# Editing a nanobody against a bacterial DUF4258 protein

The target is a bacterial DUF4258 domain-containing protein, and the sequence used here may be just one domain of it.

Target sequence: MNESCLSIKYTNHAIEFMAKRGITEEEVEFSILKGETIESYPEDKPFPSKLILTFVNGRPIHIVLARDEKSKKCFVVTAYEPTLDKFELNYKTRKRRL

Starting nanobody: EVQLAESGGGLVEPGGSLRLSCAASGRTSSIFYMGWGRQAPGKQRELVATIDRLGVTYYVDSVKGRFTISRDNAKNTVYLQMNSLKPEDTAVYYCNAGSLWDLIQGPSSWGQGTQVTVSS

The two are predicted to dock like this:
């Protein structure tokens, strides 16, 4: 269940790698609304973050989203297409090492 | 604050290999990614390779297939294995690390650099 974001900001890191990977802000924002949280990082500083999986037109997308719990501002840290080198066919279960 | 210490640079012949290491110390618990940039004489620094805590890697096109980045999270250390080295790889190689904080609010950390020279 995704928590709400009052605002969404993109880090410069995220913008750069989204451009290189052909991932649009529209796809990312759809994923924030509809995606499944597959990992959580509550100890992340300065804000807790999570990994979100979505399929957009059959394409799997992972997003790392940090959220300031106090202000409910969200930050897109990175976005990428996961590969089956590192994930099982569901794109949320990591393959064991290698 | 994170301090970065590079090692492994040197002089090598074309076609040779080097392995760079970078150890992070200080406030390392929130490092999100580590990586390498390089700066050749008279050129701007370019990003070479990165690896984040999810294991997602980036490589600049000129090094794909020749360089491999890896990390040892227990030691907060990143490695750059450089194979099939070319004279155009000659540069000062700088370690780079960023926390989630750095990605949201400020510049990442860079090391002091290690020289890599590829010449016959």
């Amino acid at each position: 269940m995704n928590e709400s974001c009052l605002s969404i900001k993109y880090t410069n890191h995220a913008i750069e790698f989204m451009a290189k990977r052909g991932i649009t802000e529209e796809e990312v924002e759809f994923s924030i609304l509809k995606g499944e949280t597959i990992e959580s990082y509550p100890e992340d500083k300065p804000f807790p973050s999570k990994l979100i999986l979505t399929f957009v037109n059959g394409r799997p997308i992972h997003i790392v989203l940090a959220r300031d719990e106090k202000s409910k501002k969200c930050f897109v840290v990175t976005a990428y297409e996961p590969t089956l080198d590192k994930f099982e066919l569901n794109y949320k279960t990591r393959k064991r090492r290698l | 604050e994170v301090q970065l210490a590079e090692s492994g640079g040197g002089l090598v012949e074309p076609g040779g290999s080097l392995r760079l290491s970078c150890a992070a110390s200080g406030r390392t618990s929130s490092i999100f990614y580590m990586g390498w940039g390089r700066q050749a004489p008279g050129k701007q620094r370019e990003l070479v390779a990165t690896i984040d805590r999810l294991g997602v890697t980036y490589y600049v096109d000129s090094v794909k297939g020749r360089f491999t980045i890896s990390r040892d999270n227990a030691k907060n250390t990143v490695y750059l294995q450089m194979n099939s080295l070319k004279p155009e790889d000659t540069a000062v190689y700088y370690c780079n690390a960023g926390s989630l904080w750095d990605l949201i609010q400020g510049p990442s950390s860079w090391g002091q650099g290690t020289q890599v020279t590829v010449s016959s």

The target's site includes helical residues (His13, Phe17, Lys20, Arg21), strand residues (Tyr41, Val64, Val77, Tyr80) and a loop running from Asp44 to Phe47. Numbering is sequential along each chain and follows no antibody scheme. The binder's variable loops are called CDR1, CDR2 and CDR3.

All structures and binding changes here are computed, not measured in the lab. Each variant is made from the best design so far and compared with it.

1. Y58V replaces a tyrosine in the binder's CDR2 with a small, branched valine. The starting design has no reliably modelled position on the target, so the tyrosine's contacts are unknown. The edit is expected to hurt and is dropped. The variant cannot be placed either, leaving no contacts to explain the result.

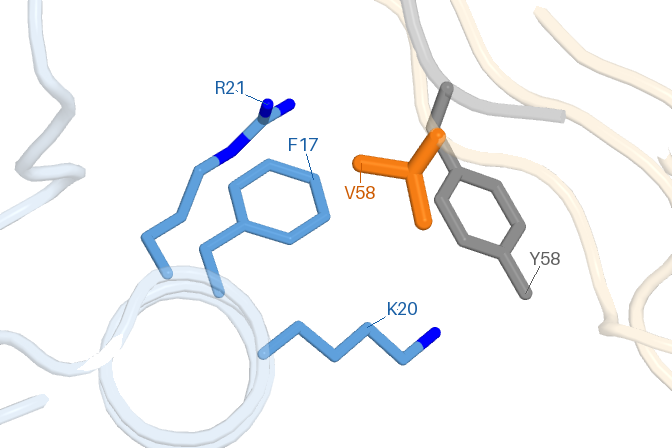
Y58V near target Phe17, Lys20 and Arg21, with the old side chain in gray, the new one in orange and target residues in blue. The close-ups each come from a single predicted structure, whose polar contacts are dashed; the text goes by what most predictions agree on, which may be fewer bonds.

2. L100E puts a negative charge in place of a CDR3 leucine whose partners are likewise unknown. It is predicted to be harmful, and the starting design stays. The placement remains uncertain, so the loss of a useful hydrophobic side chain is only a guess at the cause.

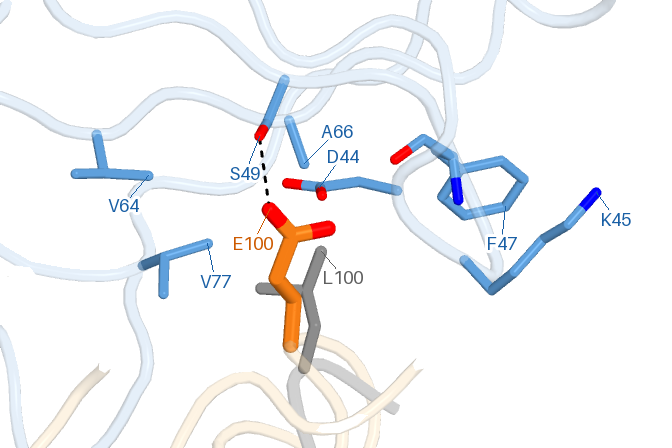
L100E with target residues including Asp44, Phe47 and Val77.

3. F32L trades an aromatic ring in CDR1, again without known contacts, for a smaller aliphatic group. This is expected to hurt, so Phe32 is kept. No dependable binding arrangement emerges that could show why.

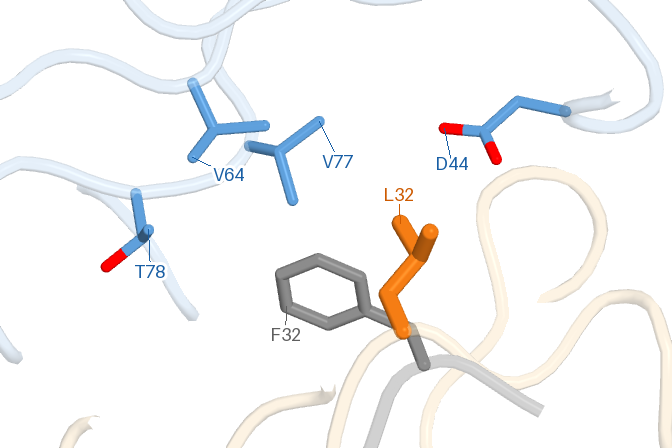
F32L with target Asp44, Val64, Val77 and Thr78.

4. W101R exchanges a bulky CDR3 tryptophan, its contacts undefined, for a flexible, positively charged arginine. The edit is expected to help greatly, and this variant becomes the best design so far. The binder now takes up a definite position, with Arg101 lying against target Pro46. Either removing the ring or adding the charge might let CDR3 settle there.

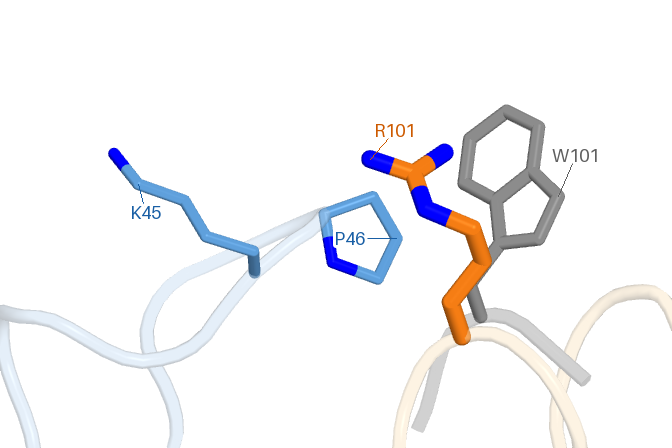
W101R beside target Lys45 and Pro46.

5. Y58N puts a small, neutral amide in place of the tyrosine, now seen resting on target Phe17 and Lys20. It is predicted to be harmless but brings no gain, and is not kept. Asn58 touches the same two residues, and the backbone of binder Tyr59 gains a hydrogen bond to Lys20. The aromatic ring at 58 therefore seems dispensable.

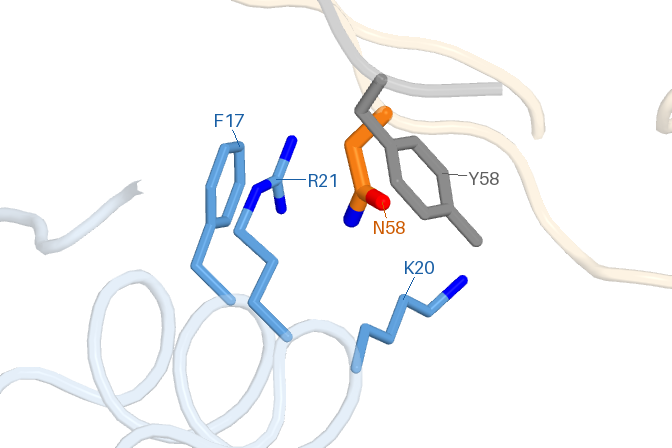
Y58N with target Phe17, Lys20 and Arg21.

6. G98A, L100I and L103I alter CDR3 together. Gly98 has no lasting contact with the target, Leu100 lies against target Asp44, Lys45, Pro46 and Val77, and Leu103 meets His13. The set is predicted to be helpful, and all three edits are carried forward. Ala98 still has no steady partner, Ile100 retains Asp44 and Val77, and Ile103 reaches Thr11 and Val77 as well as His13. A closer fit or a stiffer loop could be responsible, but no single edit can take the credit.

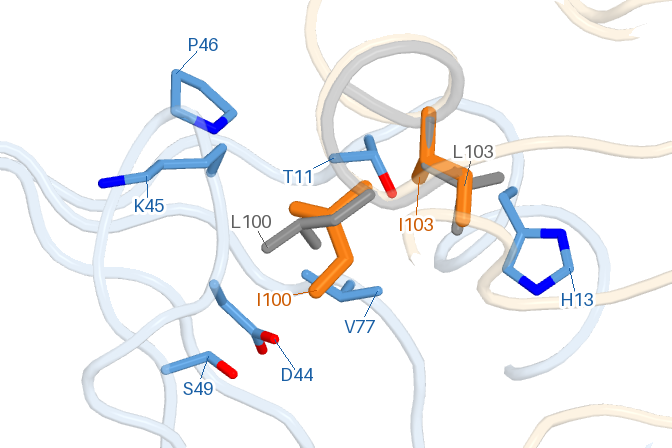
L100I and L103I with target residues including Thr11, His13, Asp44 and Val77.

7. L54N makes a CDR2 position polar. The leucine leans on target Tyr80, and its backbone hydrogen-bonds to Arg94. Predicted binding is about unchanged, so Leu54 stays. Asn54 hydrogen-bonds to Arg94 but gives up the Tyr80 contact, which suggests that this piece of hydrophobic packing is replaceable.

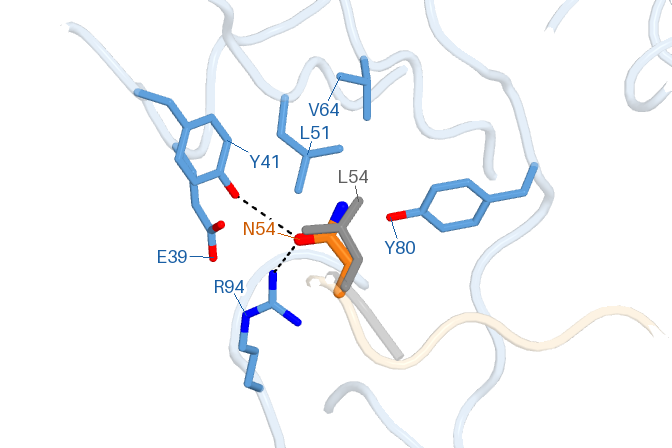
L54N with target residues including Tyr41, Tyr80 and Arg94.

8. T57E places an acid in CDR2, where the threonine only grazes target Arg21. The edit is expected neither to help nor to hurt and is left behind. Glu57 forms a salt bridge with target Lys86. Such a pair may gain little more than it costs to draw both charges away from water.

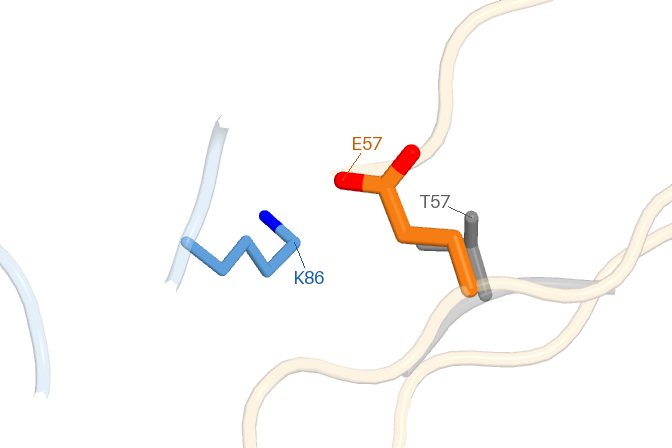
T57E beside target Lys86.

9. L54F, R101W and I103V come as a set. Leu54 contacts target Tyr80 and Arg94, Arg101 rests on Pro46, and Ile103 touches Thr11, His13 and Val77. The combination is predicted to be very harmful and is discarded. Phe54 shifts to target Tyr41 and Val64, Trp101 keeps Pro46 and makes a backbone hydrogen bond with Lys45, and Val103 keeps the same partners. Elsewhere, binder Phe32, Arg53 and Ile100 lose their packing against Val64, Tyr41 and Asp44, respectively. The larger rings may displace their neighbours, though the edits cannot be judged separately.

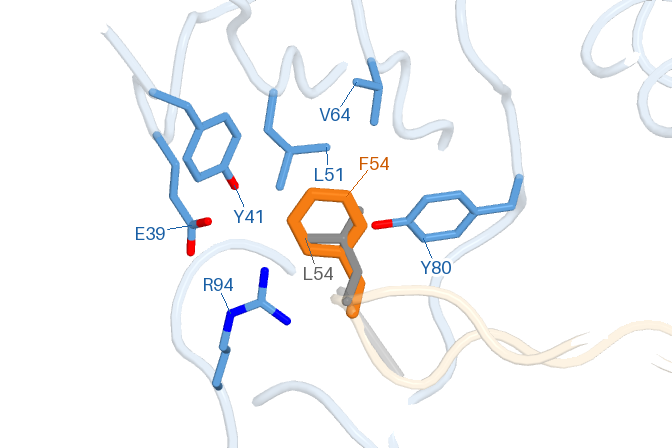
L54F with target residues including Tyr41, Val64 and Tyr80.

10. R53D, L54Y and G55Y rewrite a stretch of CDR2. Arg53 lies on target Tyr41, forms a salt bridge with Asp44 and hydrogen-bonds to Ser49. Leu54 contacts Tyr80 and Arg94, and the Gly55 backbone bonds to Lys86. These edits are expected to hurt badly, and none is kept. The binder can no longer be placed with confidence. Repulsion between the new Asp53 and target Asp44 is a plausible cause, as is crowding by the tyrosines.

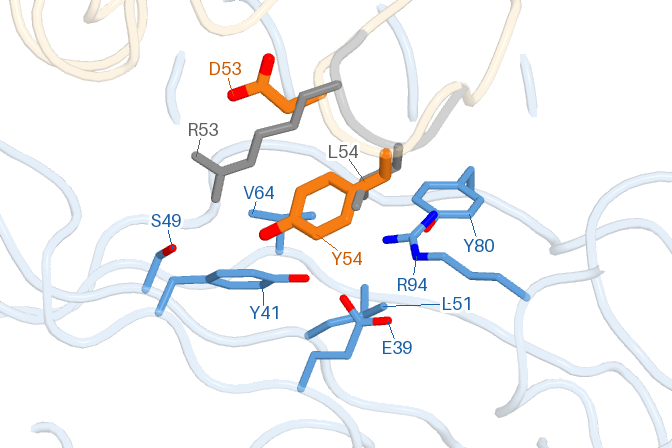
R53D and L54Y with target residues including Tyr41, Ser49 and Tyr80.

11. L54I, R101L and I104F each install a hydrophobic side chain. Beforehand, Leu54 meets target Tyr80 and Arg94, Arg101 meets Pro46, and Ile104 nestles against Pro46, Phe47 and Phe75. The trio is predicted to be strongly harmful and is set aside. Yet those contacts all persist, while Ile54 adds target Phe87, Leu101 a backbone hydrogen bond with Lys45, and Phe104 a contact with Thr11. The contacts do not explain this result.

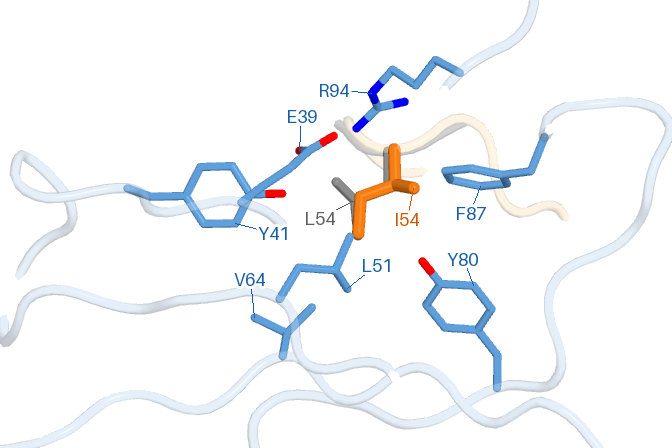
L54I with target residues including Tyr80, Phe87 and Arg94.

12. Y58D substitutes a short acid for the tyrosine that sits against target Phe17 and Lys20. It is expected to help and joins the best design so far. Asp58 preserves both contacts and forms salt bridges with Lys20 and Arg21, while the backbone of binder Thr57 gains a hydrogen bond to Arg21. Since the similarly sized but neutral asparagine brings no gain, the negative charge is the likely reason.

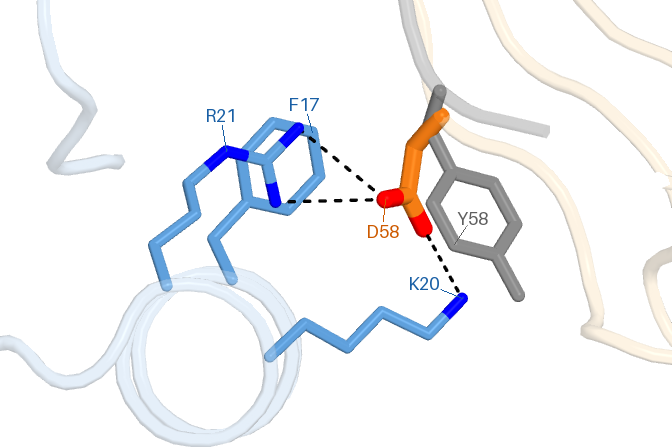
Y58D with target Phe17, Lys20 and Arg21.

13. D52Y introduces a large ring in CDR2, where the aspartate only brushes target Thr78. The edit is predicted to be harmful, so Asp52 remains. Tyr52 packs against target His13 and Thr78 and hydrogen-bonds to both and to Arg21, but binder Thr57 loses its backbone bond to Arg21. The ring may disturb an arrangement worth more than the contacts it adds.

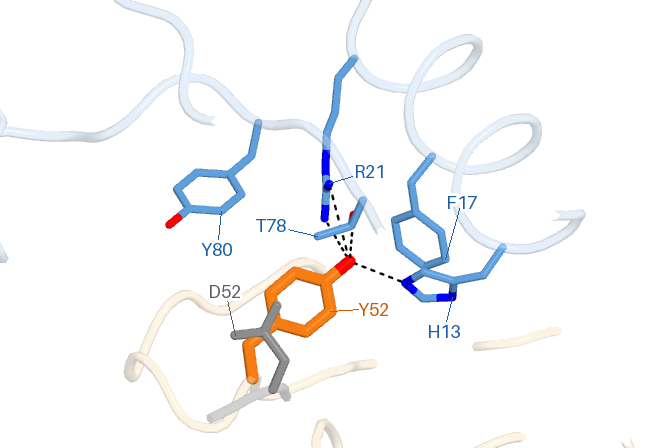
D52Y with target residues including His13, Arg21 and Thr78.

14. G55R adds a long, basic side chain to a CDR2 glycine that now scarcely reaches target Lys86. It is predicted to be harmless, without benefit, and is not adopted. Arg55 makes equally little contact with Lys86, although binder Arg53 regains a hydrogen bond to target Ser49. The new side chain probably stays mostly in solvent.

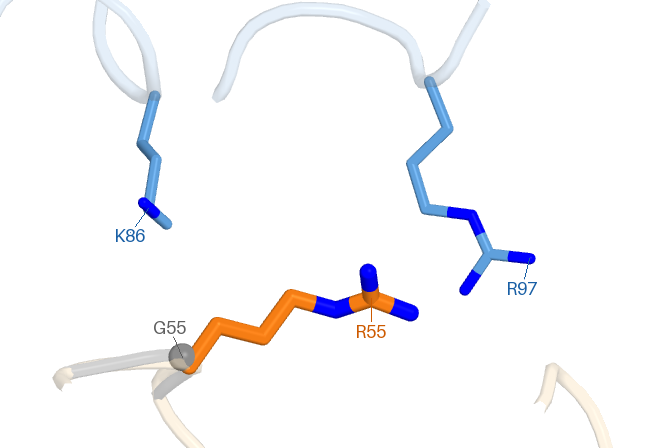
G55R with target Lys86 and Arg97.

15. R101M removes a charge while keeping a long, flexible side chain. At this stage Arg101 rests on target Pro46 and shares a backbone-to-backbone hydrogen bond with Lys45. The edit is expected to make little difference, and arginine stays. Met101 keeps both interactions and also packs against Lys45, while binder Ile104 loses touch with Phe47. This suggests that the gain from W101R owes more to removing tryptophan than to adding charge.

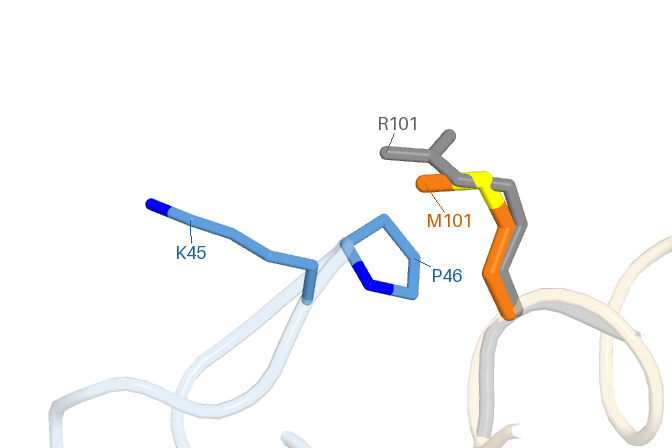
R101M beside target Lys45 and Pro46.

16. Y33T, T50Y and L54M redistribute bulk across CDR1 and CDR2. Tyr33 lies against target His13, Thr50 just skims Phe17, and Leu54 rests on Tyr80. Together they are expected to hurt severely and are dropped. Thr33 nearly loses His13, Tyr50 presses on His13 and Phe17, and Met54 touches Tyr41 and Tyr80. Binder Asp58 also loses its salt bridge to Arg21. Disruption along the target's helix may be the cause, though no edit is tested alone.

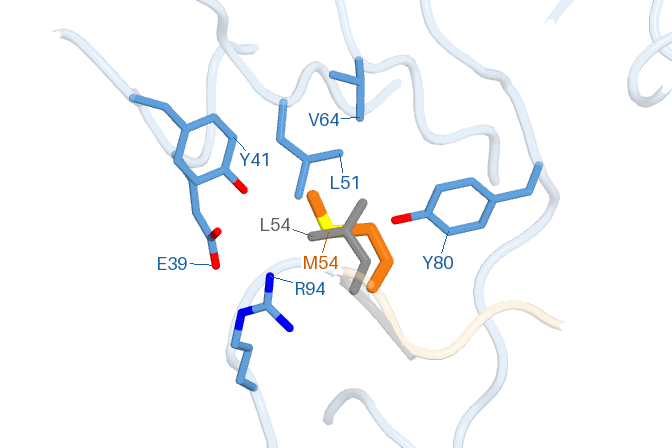
L54M with target residues including Tyr41, Val64 and Tyr80.

17. T57K puts a positive charge on the CDR2 residue whose backbone hydrogen-bonds to target Arg21. The edit is predicted to be harmless but no improvement, so Thr57 is retained. Lys57 makes the same backbone bond. With glutamate also making little difference, the side chain here appears to matter little.

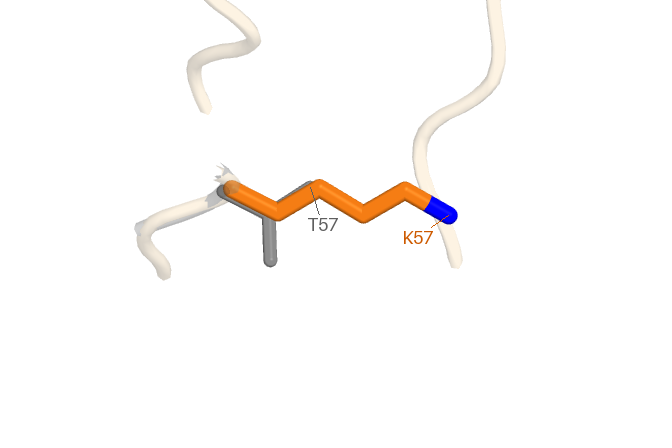
T57K, with no target residue near enough to be drawn.

The best design overall carries Y58D, G98A, L100I, W101R and L103I. It is predicted to bind far better than the starting nanobody, and its interface is modelled with confidence.

Final sequence: EVQLAESGGGLVEPGGSLRLSCAASGRTSSIFYMGWGRQAPGKQRELVATIDRLGVTDYVDSVKGRFTISRDNAKNTVYLQMNSLKPEDTAVYYCNAASIRDIIQGPSSWGQGTQVTVSS

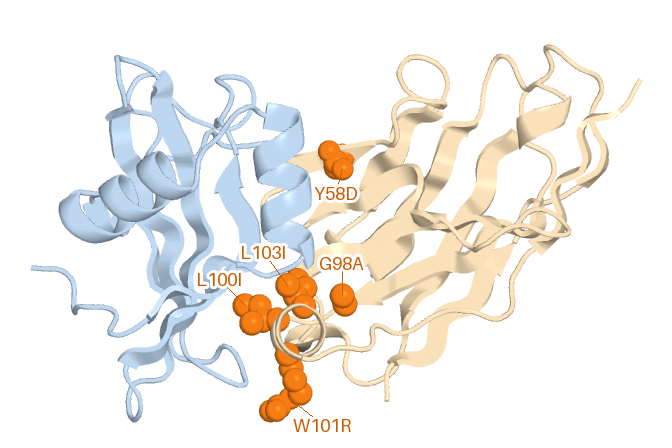
The final complex, with the target in pale blue, the binder in pale orange and side chains that differ from the start as orange spheres.

The predictions favor a binder that pairs charges through CDR2. The clearest case is a short acid at binder position 58, facing target Lys20 and Arg21 and flanked by backbone hydrogen bonds from Thr57 and Tyr59. Binder Arg53 supplies the opposite charge for target Asp44, though its contribution is not isolated.

In CDR3, they favor medium-sized aliphatic side chains: Ile100 and Ile103 against target Val77, and Ile104 against Pro46, Phe47 and Phe75. Position 101 suits a flexible chain such as arginine or methionine beside target Pro46. Binder Phe32 covers target Val64, Val77 and Thr78, Tyr33 meets His13, and Leu54 and Val56 rest on Tyr80. Binder positions 54, 55 and 57 tolerate the single polar or charged edits tried, without predicted gain.

The predictions disfavor tryptophan at 101 and tyrosine at 52 and, at least in the starting design, leucine at 32, valine at 58 and glutamate at 100. Every combined edit that introduces an aromatic ring also fares much worse, even when it adds contacts, so added bulk is best treated with caution at this site.